Reading a Binder for the Transcription Factor GreB, One Edit at a Time

The target is GreB, a transcription elongation factor, here from a Spirochaetota bacterium; the sequence below may be one domain of it. In bacteria, GreB helps stalled RNA polymerase restart by stimulating cleavage of the RNA transcript. The binder is a minibinder of 65 residues with three helices. Nothing here has been tried at the bench: the structures and the outcomes alike are computed, not measured.

Target sequence: MSRAFVSESDADFQEDDVPAIKIPLPPGAKNYMTPEGAEKMRSELSILVKNERPKVSAKLSRTVTESERLDRETMLRDRRRLREIDRRIEYLTEMADIIEVVDPSKQDPQRVLFGAAVTVEDEKGLERIFRIVGVDESDPSEEKISWLSPVAKAMFGAREGEVVGLKLPQSETKLKVLRISYL

Starting design: MSAFEEVKRQAKELFRDNPEGYQEFMFEFNFYFDAHLILFKDSSRSLSAMAQETRDYLLEKYEEQ

The predicted pose of the binder on its target:
């Protein structure tokens, strides 16, 4: 559950140069999530706060008290892990503060909106499915794209039968909305 | 190394003095690349080529800003 989050381990930065956490949303936007995604986020936050952080913090407290008994590599690794946990908790807390869980049963089934599974046909007649989800829920192997992706933006508000235009880096194409489903 | 990991490696080097730029770049890259993976999953187009095209597109967008 972290497609939009860029962790500290993904960058080669010194401790004092760690960047502020960037919220991957436009100013004023809500963190829209599916019910499943929201539950996964709450579960991850709970595990980090109740289990992972205390575990690593306890290891570091022992290291400070018993530093002569543990090697330097282990201590540095645990410090990095604790920083990663704290940044993840901060991120999840900020995203939870602005969360809006979208109930699929309340969506207009005739419009492409958040939470839709949209079947489209490209200009070659090939069918694709796009599932419009939250920014942290995207997963191409499950056909899930963020509501902020260019494809989701192109289809938003469309009805079945509508043709939408999509501009991608090396192409422009048209997609015909064949079916809209909210499960 | 996957096409995604190669772009990540390149971005770390390109933005080594700009950590916030790295974060923003990777955020937008994922939006575009995930869409490409779904649209072109049956295509003969190389995943590496699509990833590099997405990188180049976003870098041009940043330079126009």
């Amino acid at each position: 559950m972290s497609r939009a989050f860029v962790s500290e381990s993904d960058a080669d930065f010194q401790e004092d140069d760690v960047p502020a956490i960037k919220i991957p949303l436009p100013p004023g936007a809500k963190n829209y999530m599916t019910p499943e995604g929201a539950e996964k986020m709450r579960s991850e936050l709970s595990i980090l706060v109740k289990n992972e952080r205390p575990k690593v913090s306890a290891k570091l407290s022992r290291t400070v008290t018993e530093s002569e008994r543990l090697d330097r590599e282990t201590m540095l690794r645990d410090r990095r892990r604790l920083r990663e946990i704290d940044r993840r908790i901060e991120y999840l807390t900020e995203m939870a503060d602005i969360i809006e869980v979208v109930d699929p049963s309340k969506q207009d089934p005739q419009r492409v909106l958040f939470g839709a599974a949209v079947t489209v046909e490209d200009e070659k007649g090939l069918e694709r499915i796009f599932r419009i989800v939250g920014v942290d829920e995207s997963d191409p192997s499950e056909e899930k794209i963020s509501w902020l992706s260019p494809v989701a933006k192109a289809m938003f508000g469309a009805r079945e039968g509508e043709v939408v235009g999509l501009k991608l880096p090396q192409s422009e194409t048209k997609l015909k909305v064949l079916r809209i489903s909210y499960l | 190394m996957s096409a995604f990991e190669e772009v990540k490696r390149q971005a770390k080097e390109l933005f080594r003095d700009n950590p916030e730029g790295y974060q923003e770049f990777m955020f937008e890259f994922n939006f575009y690349f995930d869409a490409h993976l779904i649209l072109f999953k049956d295509s003969s187009r190389s995943l590496s080529a699509m990833a590099q095209e997405t990188r180049d597109y976003l870098l041009e967008k940043y330079e126009e800003q």

The site on GreB is mixed. One side is a loop rich in proline, with Pro19, Ile23, Pro24, Leu25 and Pro26. Strands supply Arg128, Phe130, Glu143, Ile145 and Ser146, and further loops add Ser138, Pro140, Ser149 and Pro169. So there are greasy patches, polar spots and a few charges close together.

The starting design meets this surface mostly with its second helix. Phe27, Phe31 and Tyr32 pack against the target, Asp34 pairs with the target's Arg3, and the backbone of Ile38 and Leu39 hydrogen-bonds to Arg128. Helix 3 adds Glu53 and Tyr57. Each variant below changes the best design so far, which at first is the starting design.

1. Does a proline on the binder matter where it meets a proline on the target? The edit is P19V, on helix 2. The binder's Pro19 packs on the target's own Pro19.
Prediction: the variant comes out level with the best design so far, which stays as it was. Val19 keeps the same contact, probably because valine is also small and nonpolar.

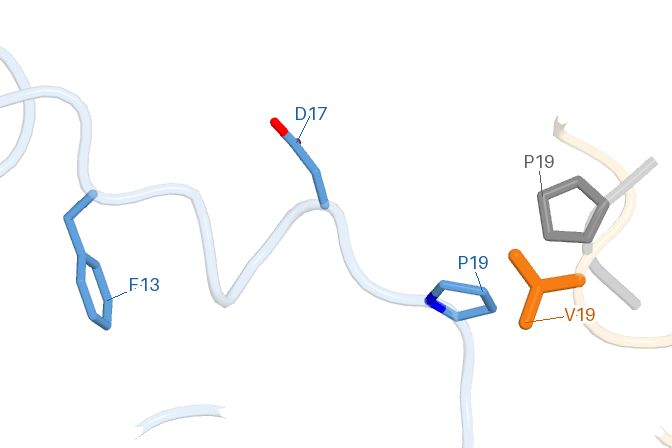
Close-up of P19V, with the old side chain in gray, the new one in orange and the target's Phe13, Asp17 and Pro19 in blue. Dashes in these pictures mark polar contacts in a single prediction; the text counts only contacts that most of the models share.

2. Can three helix 2 residues change at once? The edits are F27V, F31I and D34N. Phe27 packs on Pro24; Phe31 packs on Val135, Ser146, Leu148 and Ser149; Asp34 forms a salt bridge with Arg3, hydrogen-bonds to Ser138 and packs on Pro140.
Prediction: the variant comes out behind, and the best design so far is kept. The model doesn't settle on a reliable pose, so there are no new contacts to read. The edits trim two aromatic side chains and remove a negative charge, and any of these could contribute; the variant can't say which.

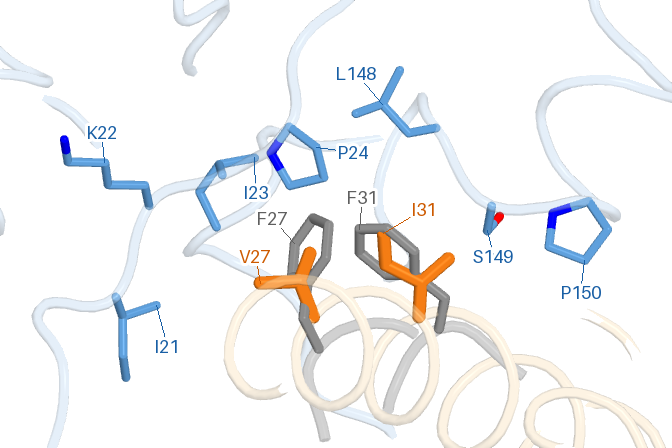
Close-up of F27V and F31I, with the target's Ile21, Lys22, Ile23, Pro24, Leu148, Ser149 and Pro150.

3. Is Tyr57 on helix 3 replaceable by another greasy residue? The edit is Y57L. Tyr57 packs on the target's Pro169.
Prediction: the variant comes out far behind, so Tyr57 stays. The model gives no trustworthy placement for Leu57. A likely reason is that leucine lacks the flat aromatic ring that suits a proline surface.

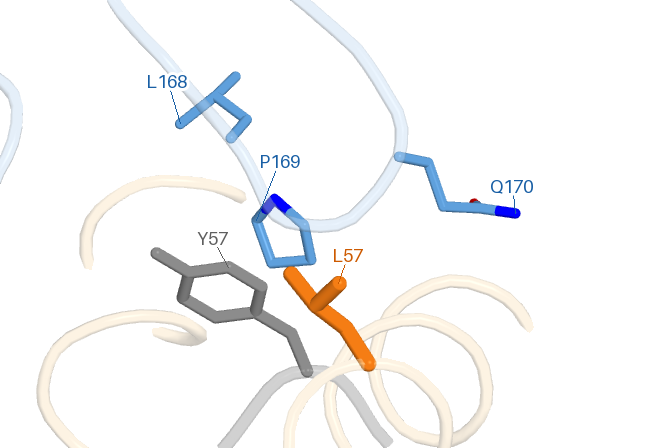
Close-up of Y57L, with the target's Leu168, Pro169 and Gln170.

4. What does a charge do when it sits away from the target? The edit is R16Q, in the loop before helix 2. Arg16 has no steady contact with GreB.
Prediction: the variant ends up even with the best design so far, which doesn't change. Gln16 makes no steady contact either, which fits the flat result: losing this positive charge seems to cost the interface nothing.

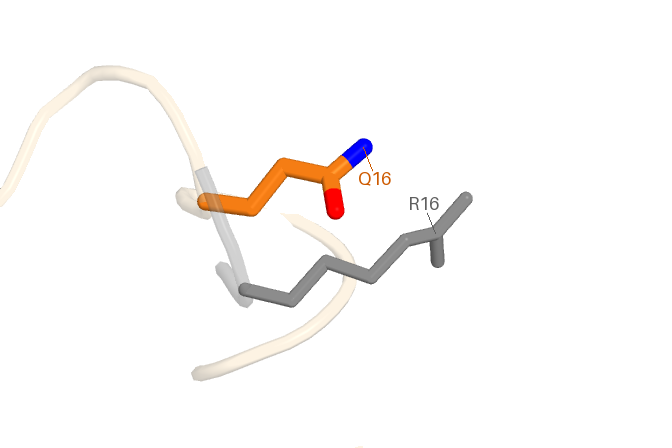
Close-up of R16Q, where no target residue is near enough to be drawn.

5. How much rests on Asp34 alone? The edit is D34A, on helix 2. Asp34 has its salt bridge with Arg3, its hydrogen bond to Ser138 and its packing on Pro140.
Prediction: the variant comes out far behind, and Asp34 remains. No dependable pose emerges for Ala34. Alanine can offer neither the charge nor the side-chain hydrogen bond, which probably explains the large drop, though this edit can't separate the two.

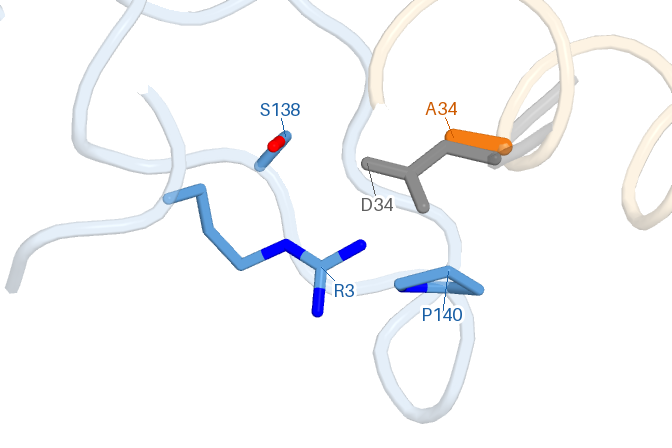
Close-up of D34A, the variant laid onto the earlier design's pose, with the target's Arg3, Ser138 and Pro140.

6. Should position 31, on helix 2, be greasy or polar? The edit is F31Q. Phe31 packs on Val135, Ser146, Leu148 and Ser149, a mix of nonpolar residues and serines.
Prediction: the variant comes out ahead and becomes the best design so far. The side chain of Gln31 hydrogen-bonds to Ser146 and to the backbone of Ser149. The likely reason is that a polar side chain can satisfy polar groups that phenylalanine can only pack against.

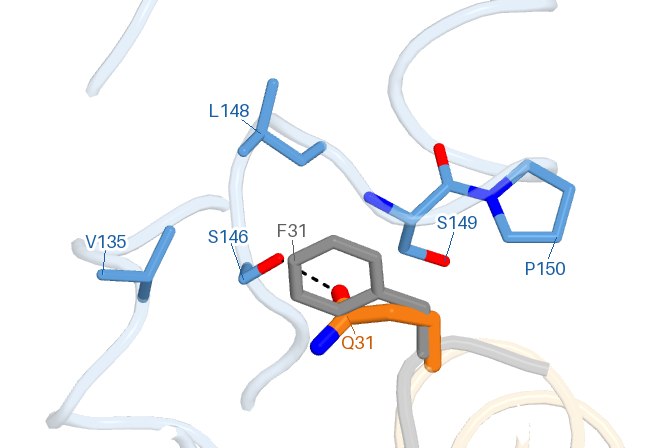
Close-up of F31Q, with the target's Val135, Ser146, Leu148, Ser149 and Pro150.

7. Could position 34 carry the opposite charge? The edit is D34K. In the current best design, Asp34 hydrogen-bonds to Ser138 and packs on Pro140; the salt bridge with Arg3 is no longer seen.
Prediction: the variant comes out far behind, so the aspartate is kept. Lys34 has no pose firm enough to interpret. Lysine has the reach and polarity to hydrogen-bond but reverses the charge, so the result suggests that being polar is not enough here.

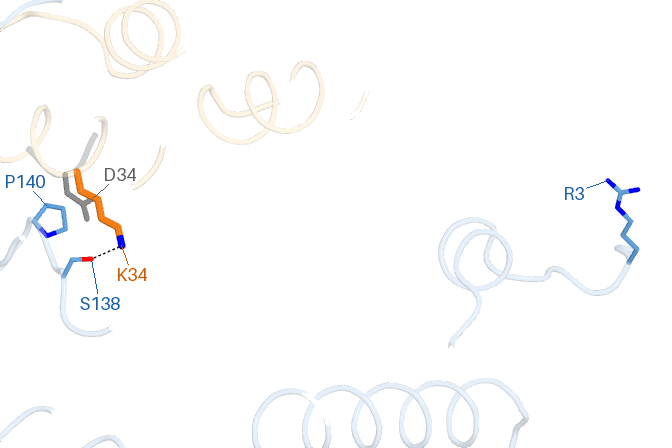
Close-up of D34K, with the target's Arg3, Ser138 and Pro140.

8. Do larger side chains at three places add grip? The edits are Q23M and Y32W on helix 2 and E53Y on helix 3. Gln23 packs on the target's Pro19, Tyr32 on Pro150 and Pro169, and Glu53 on Gln170.
Prediction: the variant comes out behind, and none of the three edits is carried forward. Met23 adds Lys22 to its contacts, but Trp32 keeps only Pro150, Tyr53 moves to Pro169, and Gln31 loses its hydrogen bond to the backbone of Ser149. One reading is that the added bulk disturbs neighbouring contacts, with no single edit clearly to blame.

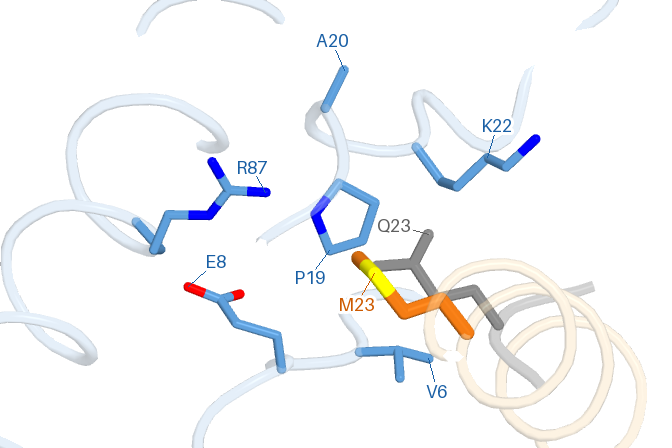
Close-up of Q23M, with the target's Val6, Glu8, Pro19, Ala20, Lys22 and Arg87.

9. Can the greasy end of helix 2 be retuned? The edits are I38V and L39M there, plus E6K on helix 1. Glu6 touches nothing steadily. Ile38 packs on Phe130, Pro140 and Glu143, Leu39 packs on Phe130, and the backbone of both hydrogen-bonds to Arg128.
Prediction: the variant comes out ahead, and all three edits enter the best design so far. The backbone hydrogen bonds remain. Val38 exchanges Glu143 for Ile145, while Met39 reaches Phe130, Val151, Leu166 and Leu168. Better matched nonpolar contacts are a plausible reason, but the pose also shifts and the edits arrive together.

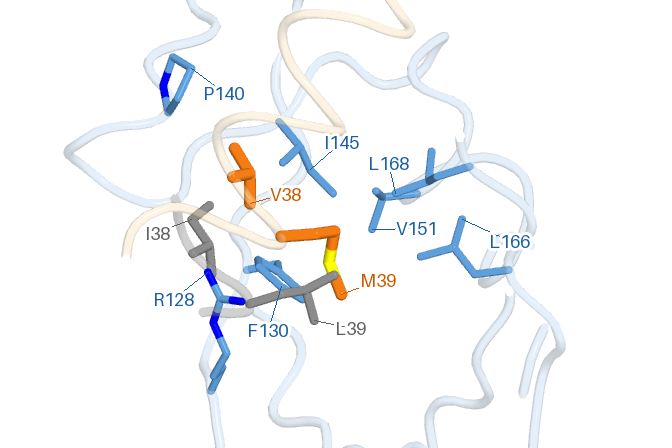
Close-up of I38V and L39M, with the target's Arg128, Phe130, Pro140, Ile145, Val151, Leu166 and Leu168.

10. Does position 27 need an aromatic ring? The edits are F27L on helix 2, S2N near the start of the chain, and R45F in the loop before helix 3. Phe27 now packs on Ile23, Leu25, Pro26, Val135 and Leu148; Ser2 has no steady contact, and Arg45 only grazes Gln170.
Prediction: the variant comes out behind, and the best design so far stands. Leu27 packs on Pro24, Leu25 and Pro26 but no longer meets Ile23, Val135 or Leu148. The smaller side chain may fill the pocket less well, though the pose moves and two other edits are present.

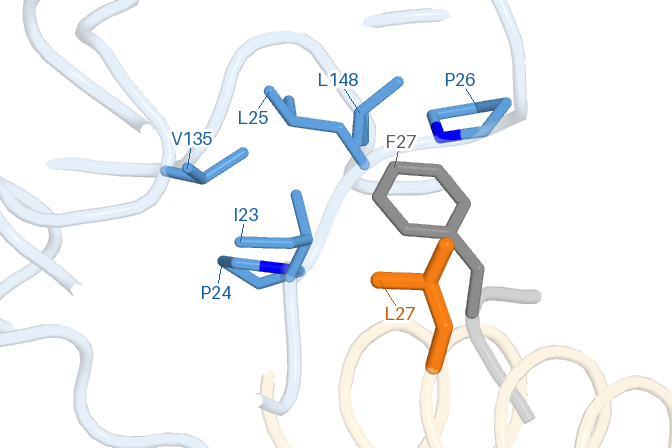
Close-up of F27L, with the target's Ile23, Pro24, Leu25, Pro26, Val135 and Leu148.

11. Can helix 1 be recruited with a charge? The edit is E5R. Glu5 has no steady contact with the target.
Prediction: the variant comes out on a par with the best design so far, which is left alone. Arg5 now packs on the target's Asp16. The charges are opposite, yet the contact brings no predicted gain, perhaps because it lies at the margin of the interface.

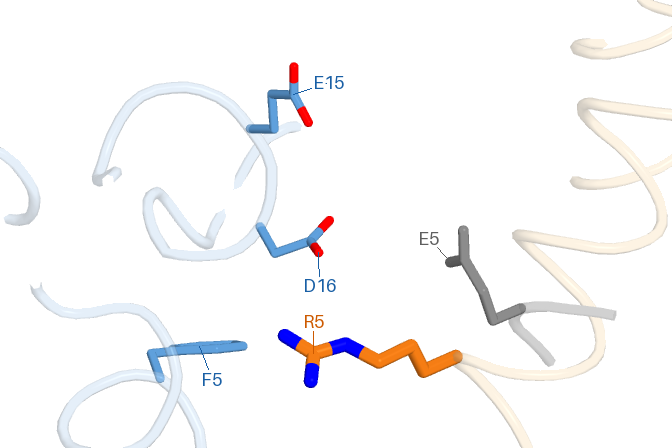
Close-up of E5R, with the target's Phe5, Glu15 and Asp16.

12. Is there room for a large ring at position 35? The edit is A35Y, on helix 2. Ala35 packs on Pro150.
Prediction: the variant comes out about equal, and alanine stays. Tyr35 packs on Phe130, Val151, Leu166 and Leu168, but the pose shifts and Phe27 loses Leu25, Pro26 and Val135. Nonpolar contacts gained in one place may simply be offset by those lost in another.

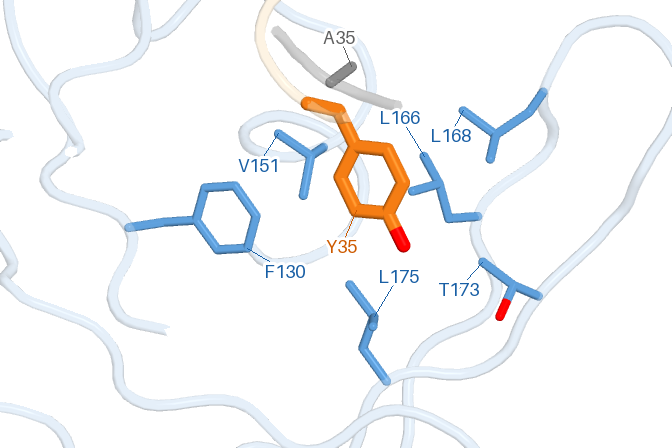
Close-up of A35Y, the old binder laid onto the new pose, with the target's Phe130, Val151, Leu166, Leu168, Thr173 and Leu175.

13. What if position 35 turns acidic instead? The edits are A35D and L37I on helix 2, and R45K in the following loop. Ala35 packs on Pro150, Leu37 packs on Pro140, and Arg45 scarcely reaches Gln170.
Prediction: the variant comes out ahead, and all three edits are carried forward. Asp35 hydrogen-bonds to Ser149 and, through its side chain, to the backbone of Val151, while packing on Pro150 and Val151. Ile37 and Lys45 keep much the same contacts as before. The new hydrogen bonds are the likeliest source of the gain, but the edits aren't tested apart.

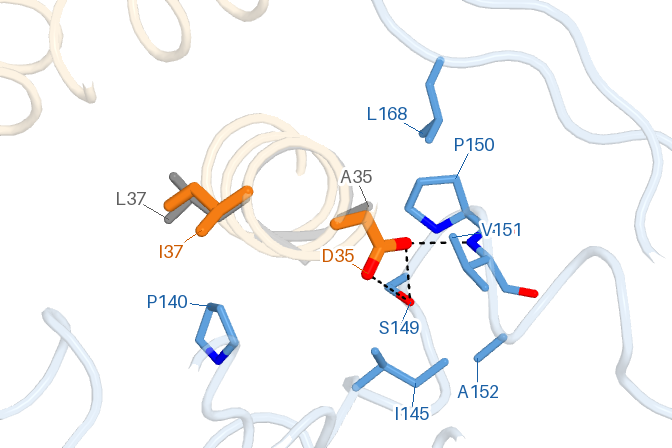
Close-up of A35D and L37I, with the target's Pro140, Ile145, Ser149, Pro150, Val151, Ala152 and Leu168.

14. Would glutamate serve as well as glutamine at position 31? The edits are Q31E on helix 2, F4I on helix 1 and K45Y in the loop. Gln31 hydrogen-bonds to Ser146 and packs on Ser149, Phe4 touches nothing steadily, and Lys45 is at the fringe near Gln170.
Prediction: the variant comes out behind, and the best design so far is unchanged. Glu31 keeps its contacts and adds a hydrogen bond to the backbone of Ser149, and Ile4 packs on Ile21. His36 loses Pro169 and Tyr45 has no steady contact, but these changes don't clearly explain the drop.

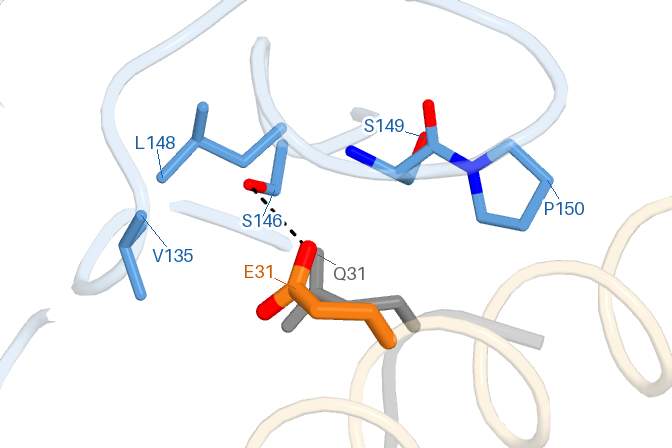
Close-up of Q31E, with the target's Val135, Ser146, Leu148, Ser149 and Pro150.

15. Can Tyr32 give way to a charge while its neighbours change? The edits are Y32R and V38I on helix 2 and E53F on helix 3. Tyr32 packs on Pro150, Leu168 and Pro169; Val38 packs on Phe130 and Pro140, with its backbone hydrogen-bonded to Arg128; Glu53 packs on Gln170.
Prediction: the variant comes out far behind, and all three edits are dropped. Arg32 keeps only Pro150, Ile38 regains Glu143, and Phe53 turns to Pro169. Replacing an aromatic ring with a charged chain among nonpolar residues is a plausible cost, though the pose shifts and the edits are not separated.

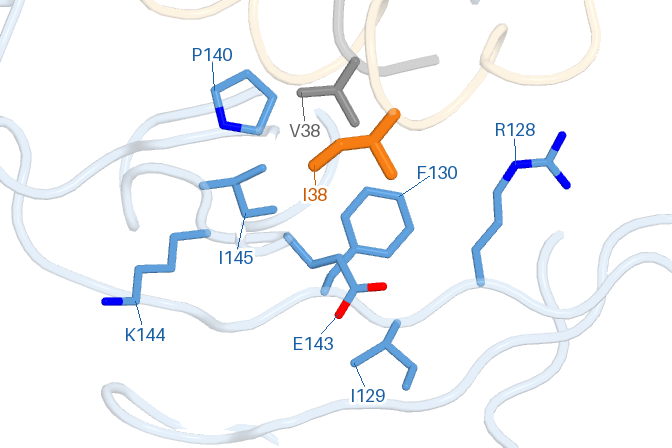
Close-up of V38I, with the target's Arg128, Ile129, Phe130, Pro140, Glu143, Lys144 and Ile145.

16. How does leucine at position 27 fare in different company? The edits are F27L and I37A on helix 2 and T54V on helix 3. Phe27 packs on Ile23, Leu25, Pro26, Val135 and Leu148, Ile37 packs on Pro140, and Thr54 lies at the edge of Pro169.
Prediction: the variant comes out behind, and the best design so far keeps its residues. Leu27 is left with Pro24 alone, while Ala37 and Val54 hold their old contacts. The pose shifts, and Asp35 stops packing on Pro150. Less nonpolar surface at positions 27 and 37 may be the reason, but their shares are unknown.

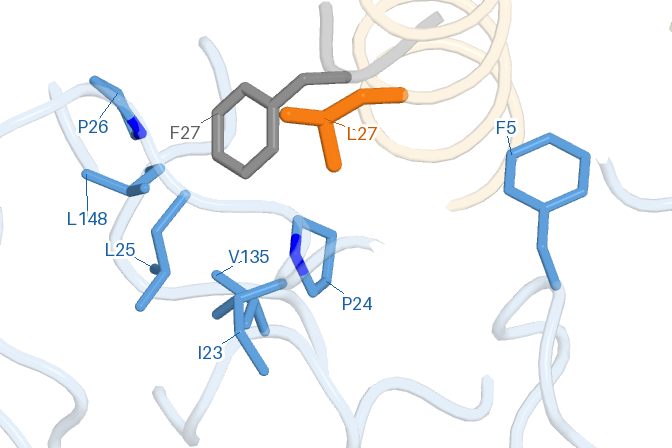
Close-up of F27L, with the target's Phe5, Ile23, Pro24, Leu25, Pro26, Val135 and Leu148.

17. Does position 36 want a ring or a small polar group? The edit is H36S, on helix 2. His36 packs on Pro169.
Prediction: the variant comes out ahead and becomes the best design so far. Ser36 hydrogen-bonds to Gln170. Nearby, Glu53 also hydrogen-bonds to Gln170, and Phe40 packs on Leu168 and Gln170. The likely reason is that a small polar residue suits the polar glutamine better than the histidine ring does.

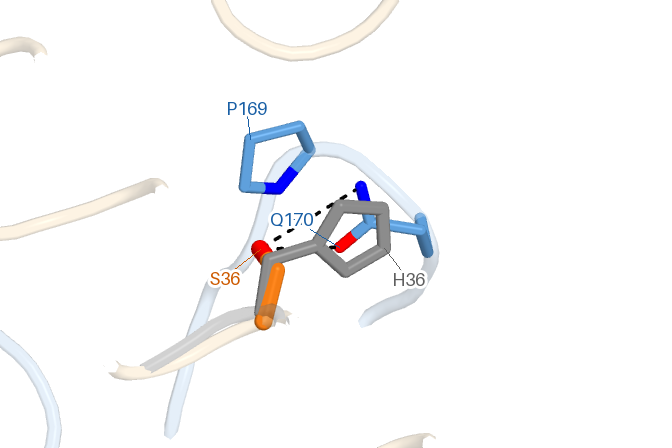
Close-up of H36S, with the target's Pro169 and Gln170.

That last variant is the best design overall, and it comes out far ahead of the starting design in the prediction. It carries E6K, F31Q, A35D, H36S, L37I, I38V, L39M and R45K.

Final design: MSAFEKVKRQAKELFRDNPEGYQEFMFEFNQYFDDSIVMFKDSSKSLSAMAQETRDYLLEKYEEQ

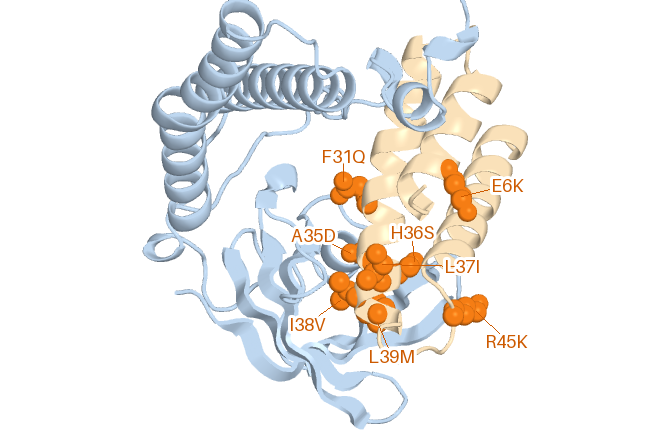
The whole final complex, with the target in pale blue, the binder in pale orange and the side chains that differ from the start as orange spheres.

What does this target want from a binder? The predictions favor a second helix that alternates greasy and polar contacts to match the surface. Position 27 favors phenylalanine, which packs among Ile23, Leu25, Pro26, Val135 and Leu148; valine and leucine appear only in variants that come out behind, always alongside other edits. Position 32 favors tyrosine against Pro150 and Pro169, with the same caution about tryptophan and arginine. On helix 3, Tyr57 has firmer support, because leucine alone is predicted to be far worse.

The polar positions are just as particular. Position 34 favors aspartate: alanine and lysine each fail badly on their own in the prediction, and asparagine sits in a losing group. Position 31 favors glutamine over phenylalanine near Ser146 and Ser149, while glutamate remains in doubt because it was tried only with other edits. Position 36 favors serine over histidine beside Gln170. Aspartate at position 35 looks promising beside Ser149 and Val151, but it arrived in a group.

At the end of the helix, medium-sized nonpolar residues are favored: isoleucine at 37 by Pro140, valine at 38 by Phe130 and Ile145, and methionine at 39 by Phe130, Val151, Leu166 and Leu168. All three came in with other edits, so their separate worth is open. Glu53 is best left alone for now, since both aromatic replacements sit in losing groups.

Positions 5, 16 and 19 tolerate the single edits tried, so they offer freedom but little predicted gain. Above all, the predictions advise against removing or reversing the charge at 34, against trading Tyr57 for leucine, and against assuming that a new contact is a better one: Tyr35 and Arg5 both gain contacts without moving ahead.